# Mutating a minibinder against a Solobacterium DUF3781 protein

The target is a DUF3781 domain-containing protein from Solobacterium, possibly a single domain of it. The site is mostly helical, with aliphatic and aromatic side chains set among charged ones, and is bordered by loops and a strand.

Target sequence: MNCSKYHWWGNDDDWKECIERYAKDVKEILSHNTKILKNETIEKFLLNIDNINVTSEGRIRIKESLNLNLEDVVEYCKNKISDKNCKISREGKNWICITDDIKILVNACSYMIVSAKKR

Starting binder sequence: PSEKEKEIASEILDVLSELVDIVVETGDKKALKKEFKELKKLLKEFGLYKQVKKVKKEMKKMEKNFSPMAFMKFLKRFAEEVIAHIKEKLSQ

A model of the two together, with the target as the first chain:
């Protein structure tokens, strides 16, 4: 079927107005749900930030990488991730948390700190 | 539910939004086919195999006889259906 058949019942303005009305409805539904999905993922990560952890080996690696002389590596990383200047994004299986001076990777399923490195 | 599933769900909704824009602005069948291929990929990755079949049927209809109004009605119904499935799967 070609384009001329779509104008058989009326002019282009009638068809365009009808299509645009449907499009508005669909875009509103999509936009609303997209915003919920995107906000919920980062917000949920931050709400559950107390679940982050590290293995004994990971603790040693992070202390060395960041030249830290403190006992609680997890609390240090939690404070950095919770900083309002921390940019949080998702890449594959990991949350990528970038602050002014370090980059922290957290597994999104287990909340295990995969790495923390100076930038 | 995994954060990766939420990202894929968000991408599905973004592709549906792009399909709506293409219909309204140009109706370019080549551009629609490109976005439909991406949509099928994401639907498979999210596990919505029945929805993949529906997209394949609609692509076939589009190739035979493109109706912008029929296609927009499909997109509305399909978006509502996909959103319902996304909500169900992510409510676990």
């Amino acid at each position: 079927m070609n384009c001329s058949k779509y104008h058989w019942w009326g002019n282009d303005d009638d068809w365009k107005e009808c299509i645009e009305r449907y499009a508005k409805d669909v875009k509103e539904i999509l936009s609303h749900n997209t915003k919920i999905l995107k906000n919920e993922t980062i917000e949920k990560f931050l709400l559950n930030i107390d679940n982050i952890n590290v293995t004994s080996e990971g603790r040693i690696r992070i202390k060395e990488s960041l030249n830290l002389n403190l006992e609680d590596v997890v609390e240090y990383c939690k404070n950095k991730i919770s900083d309002k200047n921390c940019k949080i994004s998702r890449e594959g299986k990991n949350w990528i948390c970038i602050t002014d001076d370090i980059k922290i990777l957290v597994n999104a399923c287990s909340y295990m700190i995969v790495s923390a490195k100076k930038r | 539910p995994s954060e990766k599933e939420k990202e894929i769900a968000s991408e599905i909704l973004d592709v549906l939004s792009e399909l709506v824009d293409i219909v309204v602005e140009t109706g370019d069948k080549k551009a629609l086919k490109k976005e439909f291929k991406e949509l099928k990929k994401l639907l498979k990755e999210f596990g919505l195999y029945k929805q993949v079949k529906k997209v394949k049927k609609e692509m076939k209809k589009m190739e035979k006889n493109f109706s912008p109004m029929a296609f927009m009605k499909f997109l509305k119904r399909f978006a509502e259906e996909v959103i319902a499935h996304i909500k169900e799967k992510l409510s676990q």

The 92-residue binder meets the site mainly through helices 1 and 4. All structures and outcomes here are computed, and none is a laboratory measurement. Each mutant alters the binder and is compared with the baseline, the best design up to that point.

## p.Ile83Ala/p.Ile86Arg

In helix 4, binder Ile83 rests on target Ile29 and Asn33, while Ile86 grazes target Leu37. Binding-wise, the mutant is predicted to be severely impaired. No reliable pose emerges. Removing nonpolar bulk or placing a charge near a leucine could each be responsible.

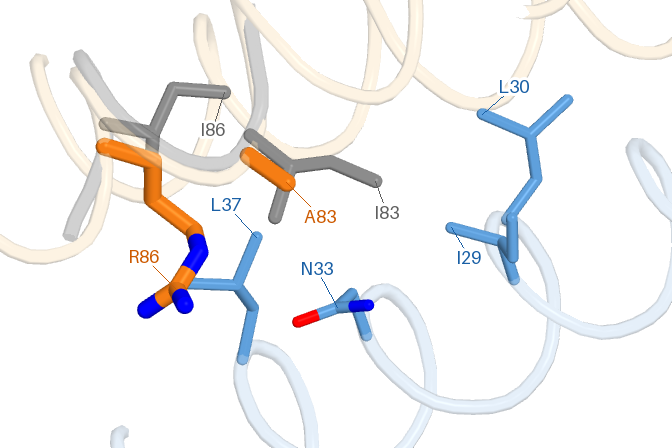
The p.Ile83Ala/p.Ile86Arg mutant is overlaid on the baseline pose near target Ile29, Asn33 and Leu37, with old side chains gray, new ones orange and target residues blue. Each close-up shows one of several predicted models, with close polar atoms joined by dashes; only those that persist from model to model count as bonds in the text.

## p.Pro68Val/p.Met72Lys

Early in helix 4, binder Pro68 brushes target Ile19, and Met72 lies against target Tyr22 and Ala23. Once these mutations are introduced, the predicted interaction weakens sharply. The binder cannot be placed with confidence. Lysine probably suits this nonpolar patch poorly, though losing the proline may also matter.

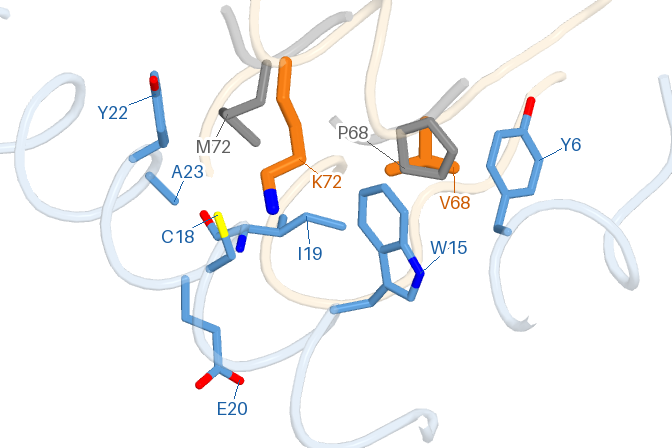
The p.Pro68Val/p.Met72Lys mutant is overlaid on the baseline pose near target Ile19, Tyr22 and Ala23.

## p.Ser10Ile/p.Asn65Gly

Binder Ser10, in helix 1, only skims target Thr34, Leu37 and Lys38, and loop residue Asn65 has no stable contact. The pair appears to improve predicted binding and becomes the baseline. Ile10 packs against target Leu37 and Lys38, although binder Asp14 loses its salt bridge to that lysine. Gly65 stays out of contact, so added nonpolar packing is the likelier cause.

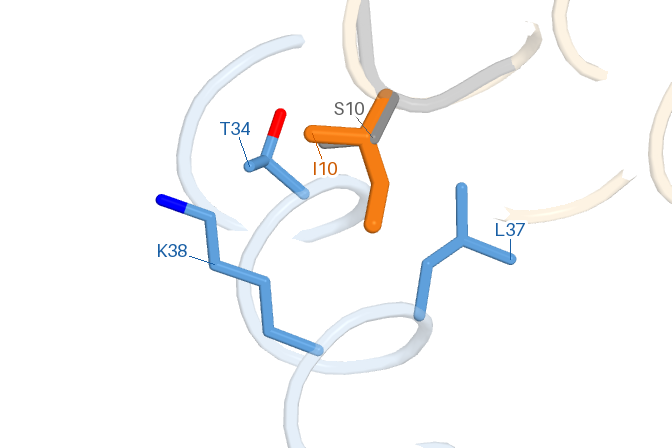
The p.Ser10Ile site is shown with target Thr34, Leu37 and Lys38, the old binder overlaid on the new pose.

## p.Lys6Leu/p.Ser67Asn/p.Met69Leu/p.Lys87Tyr

Binder Lys6, in helix 1, pairs with target Glu40 and touches Thr41, while loop residue Ser67 grazes target Trp9. In helix 4, Met69 covers target Cys18, Ile19 and Tyr22, and Lys87 brushes target Asn33. The set seems to help predicted binding greatly and is carried forward as the baseline.

Leu6 packs on target Glu40 and Thr41, Asn67 skims target Trp15, and Leu69 adds that tryptophan to its contacts. Tyr87 hydrogen-bonds to target Asn33 and leans on Ile36. Binder Pro1 (through its backbone) and Glu3 gain hydrogen bonds to target Lys44 and Tyr111, respectively. Better nonpolar coverage is a plausible explanation, but no mutation can be credited alone.

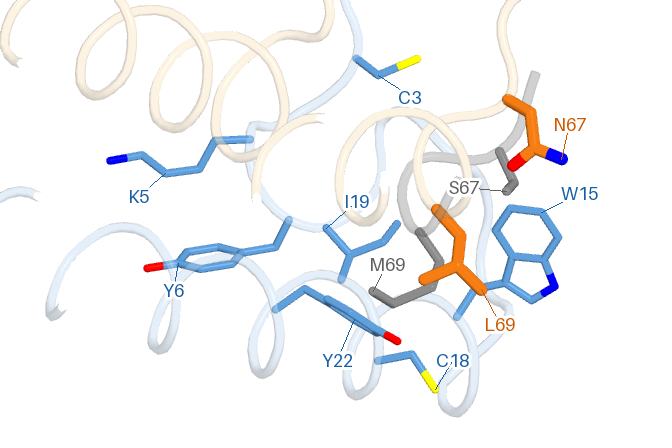
The p.Ser67Asn and p.Met69Leu sites are shown with target Trp15, Cys18, Ile19 and Tyr22.

## p.Pro1Ser/p.Asn67Pro/p.Lys76Tyr/p.Tyr87Asn

Binder Pro1 bonds to target Lys44, Asn67 grazes target Trp15, and Tyr87 engages target Asn33 and Ile36. Lys76, in helix 4, lies across target Tyr22 and Val26 and pairs with Asp25. Next to the baseline, this mutant is predicted to bind about equally well, and it is not retained.

Ser1 keeps the backbone bond, Pro67 loses contact, and Asn87 only brushes target Asn33. Tyr76 spreads over target Tyr22, Asp25, Val26 and Ile29, perhaps offsetting the lost salt bridge and the reduced contact at position 87.

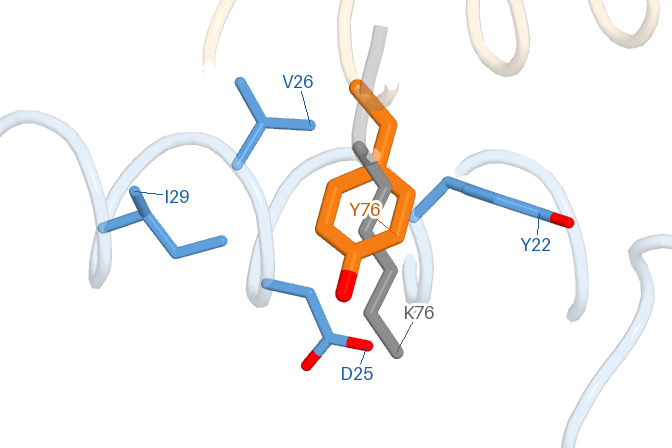
The p.Lys76Tyr site is shown with target Tyr22, Asp25, Val26 and Ile29.

## p.Val52Ala/p.Phe66Gly

Binder Val52, in helix 3, has no stable target contact, whereas loop residue Phe66 rests on target Trp8. Binding-wise, the mutant is essentially unchanged in the prediction, so the baseline stands. Ala52 remains out of contact and Gly66 hardly reaches the tryptophan, suggesting that this aromatic contact contributes little.

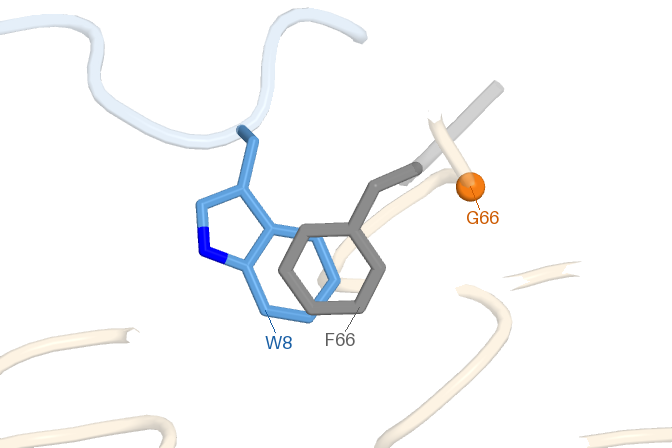
The p.Phe66Gly site is shown with target Trp8.

## p.Glu3Pro/p.Glu7Arg/p.Val23Gly/p.Glu25Asp

In helix 1, binder Glu3 contacts target Lys44 and Tyr111, and Glu7 forms a salt bridge with target Arg90. Val23 makes a backbone hydrogen bond to target Trp8, which Glu25 grazes. Once these mutations are introduced, the modelled interaction weakens.

Pro3 only skims target Lys44 and Arg90, and the other new residues lose steady contact. Removing acids from a basic region probably costs binding, and proline and glycine may also loosen the helix.

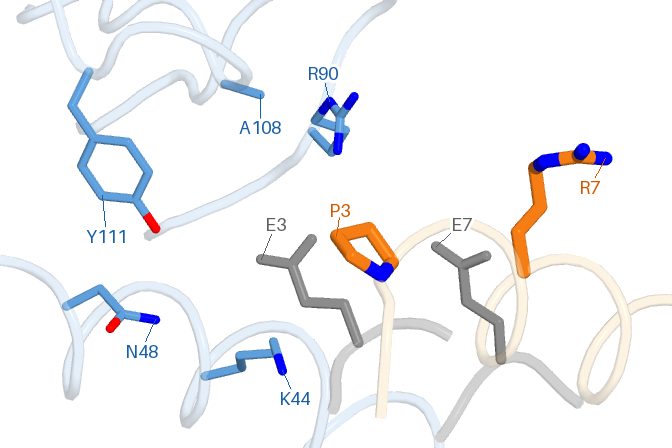
The p.Glu3Pro and p.Glu7Arg sites are shown with target Lys44, Arg90 and Tyr111.

## p.Glu3Val/p.Leu13Arg

Binder Glu3 hydrogen-bonds to target Tyr111, and Leu13, midway along helix 1, sits among target Leu30, Asn33, Thr34 and Leu37. The pair appears to impair predicted binding severely. No dependable pose results. Burying arginine between leucines is the likely problem, although the loss of Glu3 may contribute.

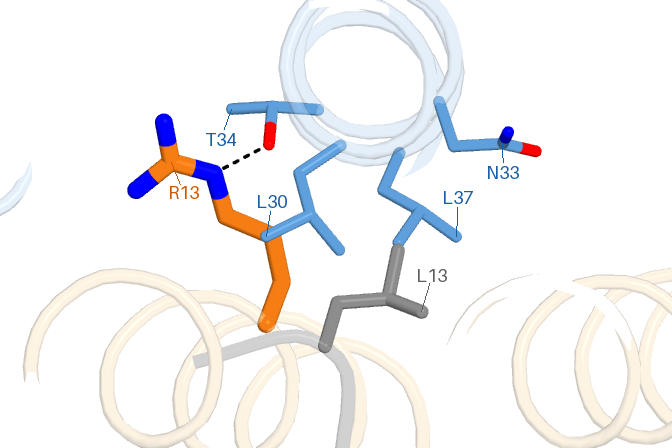
The p.Leu13Arg site is shown with target Leu30, Asn33, Thr34 and Leu37.

## p.Ser2Arg/p.Pro68Ile

Near the N-terminus, binder Ser2 brushes target Lys44. In this baseline, Pro68 nestles among target Trp8, Trp9, Trp15 and Ile19. The pair seems to hurt predicted binding badly.

Ile68 retains only target Ile19, Arg2 lies against target Lys44, and binder Pro1 loses its hydrogen bond. Together with the Val68 mutant, this suggests that proline's compact ring fits here better than branched side chains, though neither substitution is tested alone.

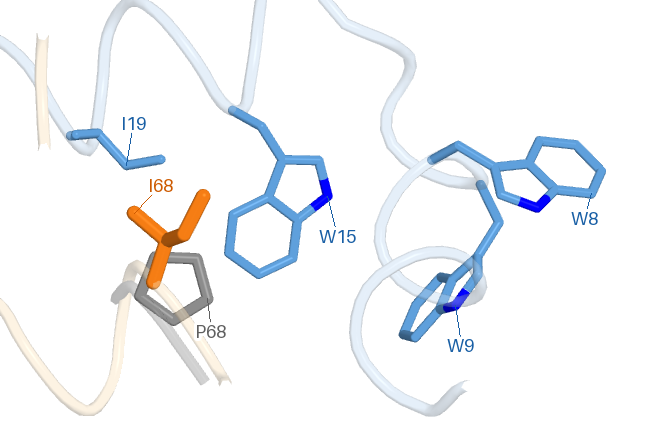
The p.Pro68Ile site is shown with target Trp8, Trp9, Trp15 and Ile19.

## p.Lys76Leu/p.Ile83Val

Binder Lys76 bridges to target Asp25 while covering Tyr22 and Val26, and Ile83 touches target Asn33. Next to the baseline, the mutant is expected to bind about as well, and it is set aside. Leu76 packs on the same target residues as the lysine, and Val83 still reaches target Asn33. As with Tyr76, packing seems able to stand in for the salt bridge.

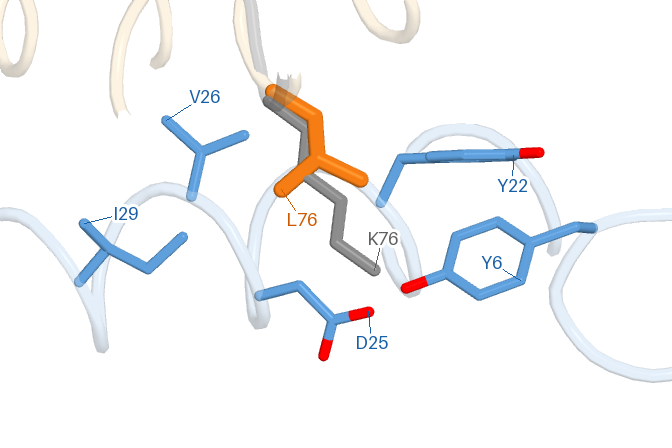
The p.Lys76Leu site is shown with target Tyr22, Asp25 and Val26.

## p.Pro1Ser/p.Ile10Leu

The backbone of binder Pro1 bonds to target Lys44, and Ile10 lies on target Leu37 and Lys38. Binding-wise, this mutant is predicted to be impaired. Leu10 keeps those partners and adds target Thr34, while Ser1 now loses contact. Because an earlier mutant tolerates Ser1, leucine's shape may shift the helix, but the contacts do not settle the cause.

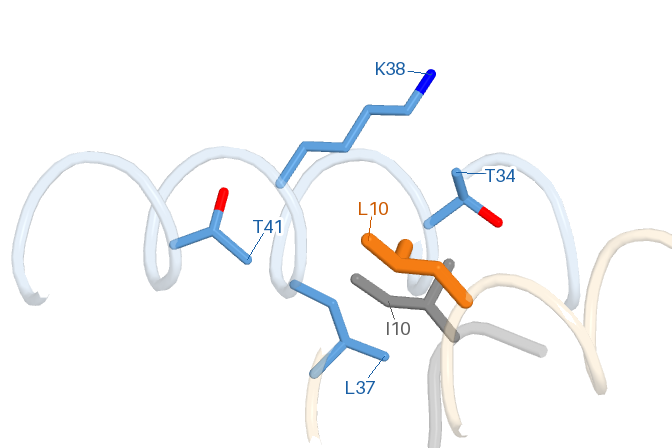
The p.Ile10Leu site is shown with target Thr34, Leu37 and Lys38.

## p.Leu6His/p.Ile10Ser/p.Val20Trp/p.Asp21Glu

Along helix 1, binder Leu6 touches target Glu40 and Thr41, and Ile10 covers target Leu37 and Lys38. Val20 meets target Ala23, Val26 and Lys27, and Asp21 pairs with that lysine. Once these mutations are introduced, the computed interaction weakens greatly.

His6 moves to target Lys44, Ser10 barely reaches target Leu37, and Glu21 makes no salt bridge. Trp20 adds a hydrogen bond to the backbone of target Ala23, but binder Leu13 leaves target Leu30 and binder Ser17 releases target Lys27. Lost packing and the tryptophan's bulk may together unseat the helix.

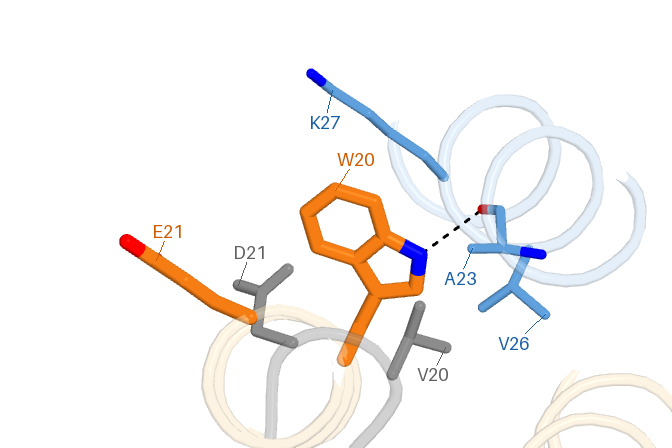
The p.Val20Trp and p.Asp21Glu sites are shown with target Ala23, Val26 and Lys27.

## p.Glu3Leu/p.Leu6Met/p.Asn67Ser/p.Ser91Ala

Binder Glu3 contacts target Lys44 and Tyr111, Leu6 rests on target Glu40 and Thr41, and Asn67 grazes target Trp15. Ser91, late in helix 4, has no steady partner. The set appears to impair predicted binding.

Leu3 turns to target Thr41 and Trp95, Met6 preserves the leucine's contacts, and Ser67 and Ala91 make none. Binder Tyr87 also leaves target Ile36. Losing the glutamate's polar interactions is a plausible cause.

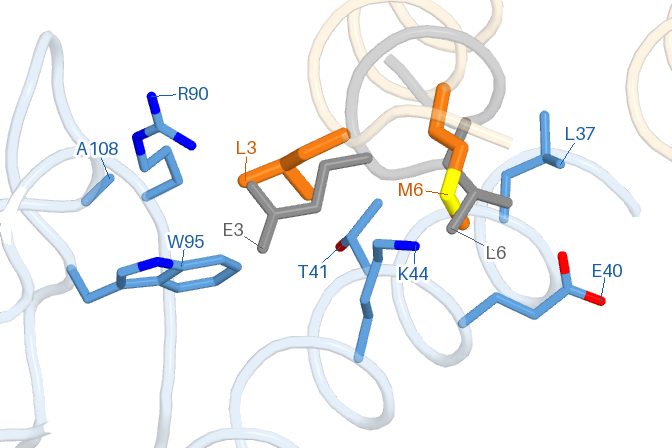
The p.Glu3Leu and p.Leu6Met sites are shown with target Glu40, Thr41, Lys44 and Trp95.

## p.Glu3Asn/p.Lys73Arg/p.Ile86Met/p.Tyr87Lys

Binder Glu3 engages target Lys44 and Tyr111. In helix 4, Lys73 lies on target Tyr22, Ile86 skims target Leu37, and Tyr87 holds target Asn33 and Ile36. These mutations seem to hurt predicted binding severely.

The pose shifts: Asn3 lands on target Leu30 and Asn33, Met86 and Lys87 reach target Tyr22, and Arg73 loses contact. Altering both ends of the binder together may destabilize the original placement.

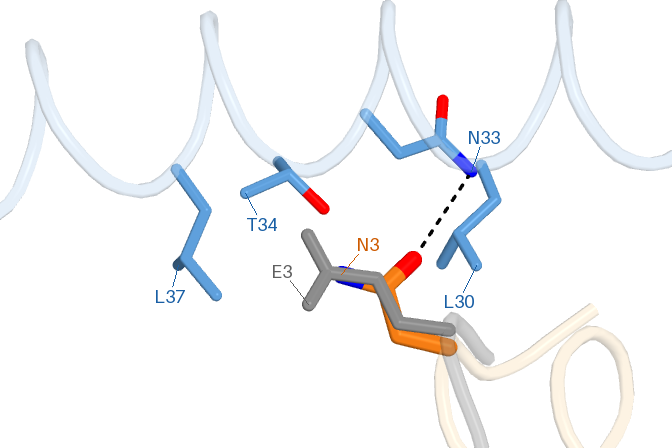
The p.Glu3Asn site is shown with target Leu30 and Asn33, the old binder overlaid on the new pose.

## p.Leu16Tyr/p.Val24Tyr

In helix 1, binder Leu16 touches target Leu30, and Val24 lightly contacts target Trp8, Trp9, Ile19 and Ala23. Next to the baseline, the mutant is predicted to bind similarly, and it is not adopted. Tyr16 adds target Val26, while Tyr24 hydrogen-bonds to target Glu20 and packs on Ala23. Both positions apparently have room for a ring, without net benefit.

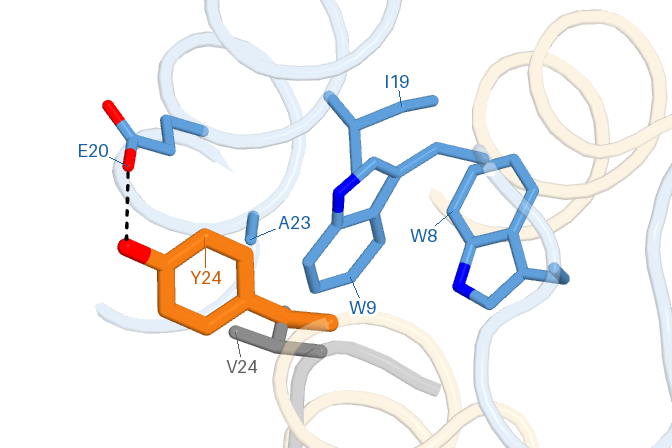
The p.Val24Tyr site is shown with target Glu20 and Ala23.

## p.Lys73Met/p.Tyr87Asn

Binder Lys73 rests on target Tyr22, and Tyr87 contacts target Asn33 and Ile36. Binding-wise, the prediction is about unchanged, and the baseline stays. Met73 keeps the tyrosine contact, Asn87 only grazes target Asn33, and binder Ile83 gains target Ile29. Asn87 is tolerated again, suggesting that the earlier large gain does not depend on Tyr87 alone.

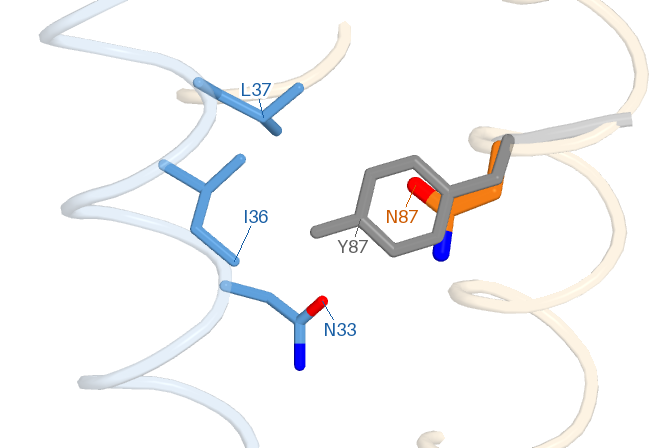
The p.Tyr87Asn site is shown with target Asn33, Ile36 and Leu37.

## p.Glu3Tyr/p.Glu7Ala/p.Asp21Asn/p.Glu80Gln

Binder Glu3 contacts target Lys44 and Tyr111, Glu7 pairs with target Arg90, and Asp21 pairs with target Lys27. Glu80, in helix 4, lies on target Ile29. Once these mutations are introduced, the predicted interaction weakens sharply.

Tyr3 packs widely, including on target Phe45, and hydrogen-bonds to target Trp95 and the Ala108 backbone. Gln80 keeps its contact, but Ala7 and Asn21 give up the salt bridges. Asn21 hydrogen-bonds to target Lys27, while binder Ser17 no longer does. The extra packing apparently cannot replace charge complementarity.

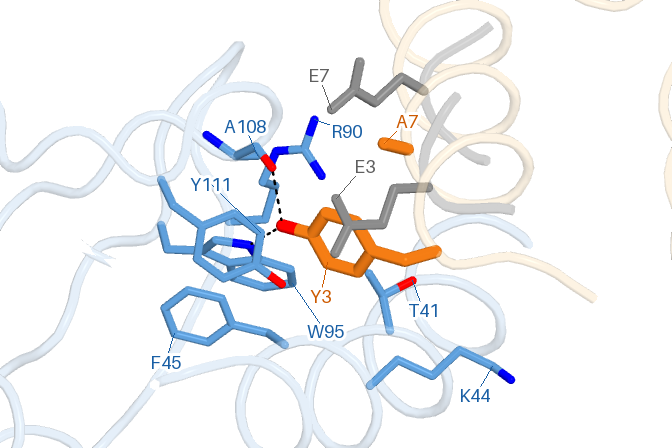
The p.Glu3Tyr and p.Glu7Ala sites are shown with target Phe45, Arg90, Trp95, Ala108 and Tyr111.

## The best design and what the predictions favor

The best design carries p.Lys6Leu/p.Ser10Ile/p.Asn65Gly/p.Ser67Asn/p.Met69Leu/p.Lys87Tyr. It is predicted to bind far better than the starting binder, with a confidently modelled interface.

Final binder sequence: PSEKELEIAIEILDVLSELVDIVVETGDKKALKKEFKELKKLLKEFGLYKQVKKVKKEMKKMEKGFNPLAFMKFLKRFAEEVIAHIYEKLSQ

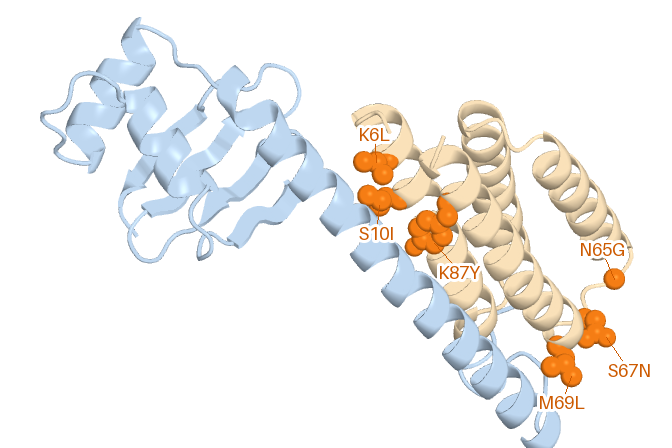
The final complex is shown with the target pale blue, the binder pale orange and side chains that differ from the start as orange spheres.

Because the mutations come in groups, preferences at single positions are inferences. The predictions favor an aliphatic face on binder helix 1, with Leu6, Ile10, Leu13 and Val20 following the target surface from Thr41 to Ala23. On helix 4, they favor compact Pro68 against the target's tryptophans, and nonpolar Leu69 and Met72 around target Tyr22. They also favor binder acids beside the target's basic residues: Glu3 near Lys44, Glu7 at Arg90 and Asp21 at Lys27.

Binder positions 16, 24, 66, 67, 73, 76 and 87 tolerate some substitution, and valine can replace Ile83. The changes to avoid are positive charges at positions 13, 72 and 86, branched replacements for Pro68, very small residues at 10 and 83, and removal of those helix 1 acids, even for a side chain that touches more of the target.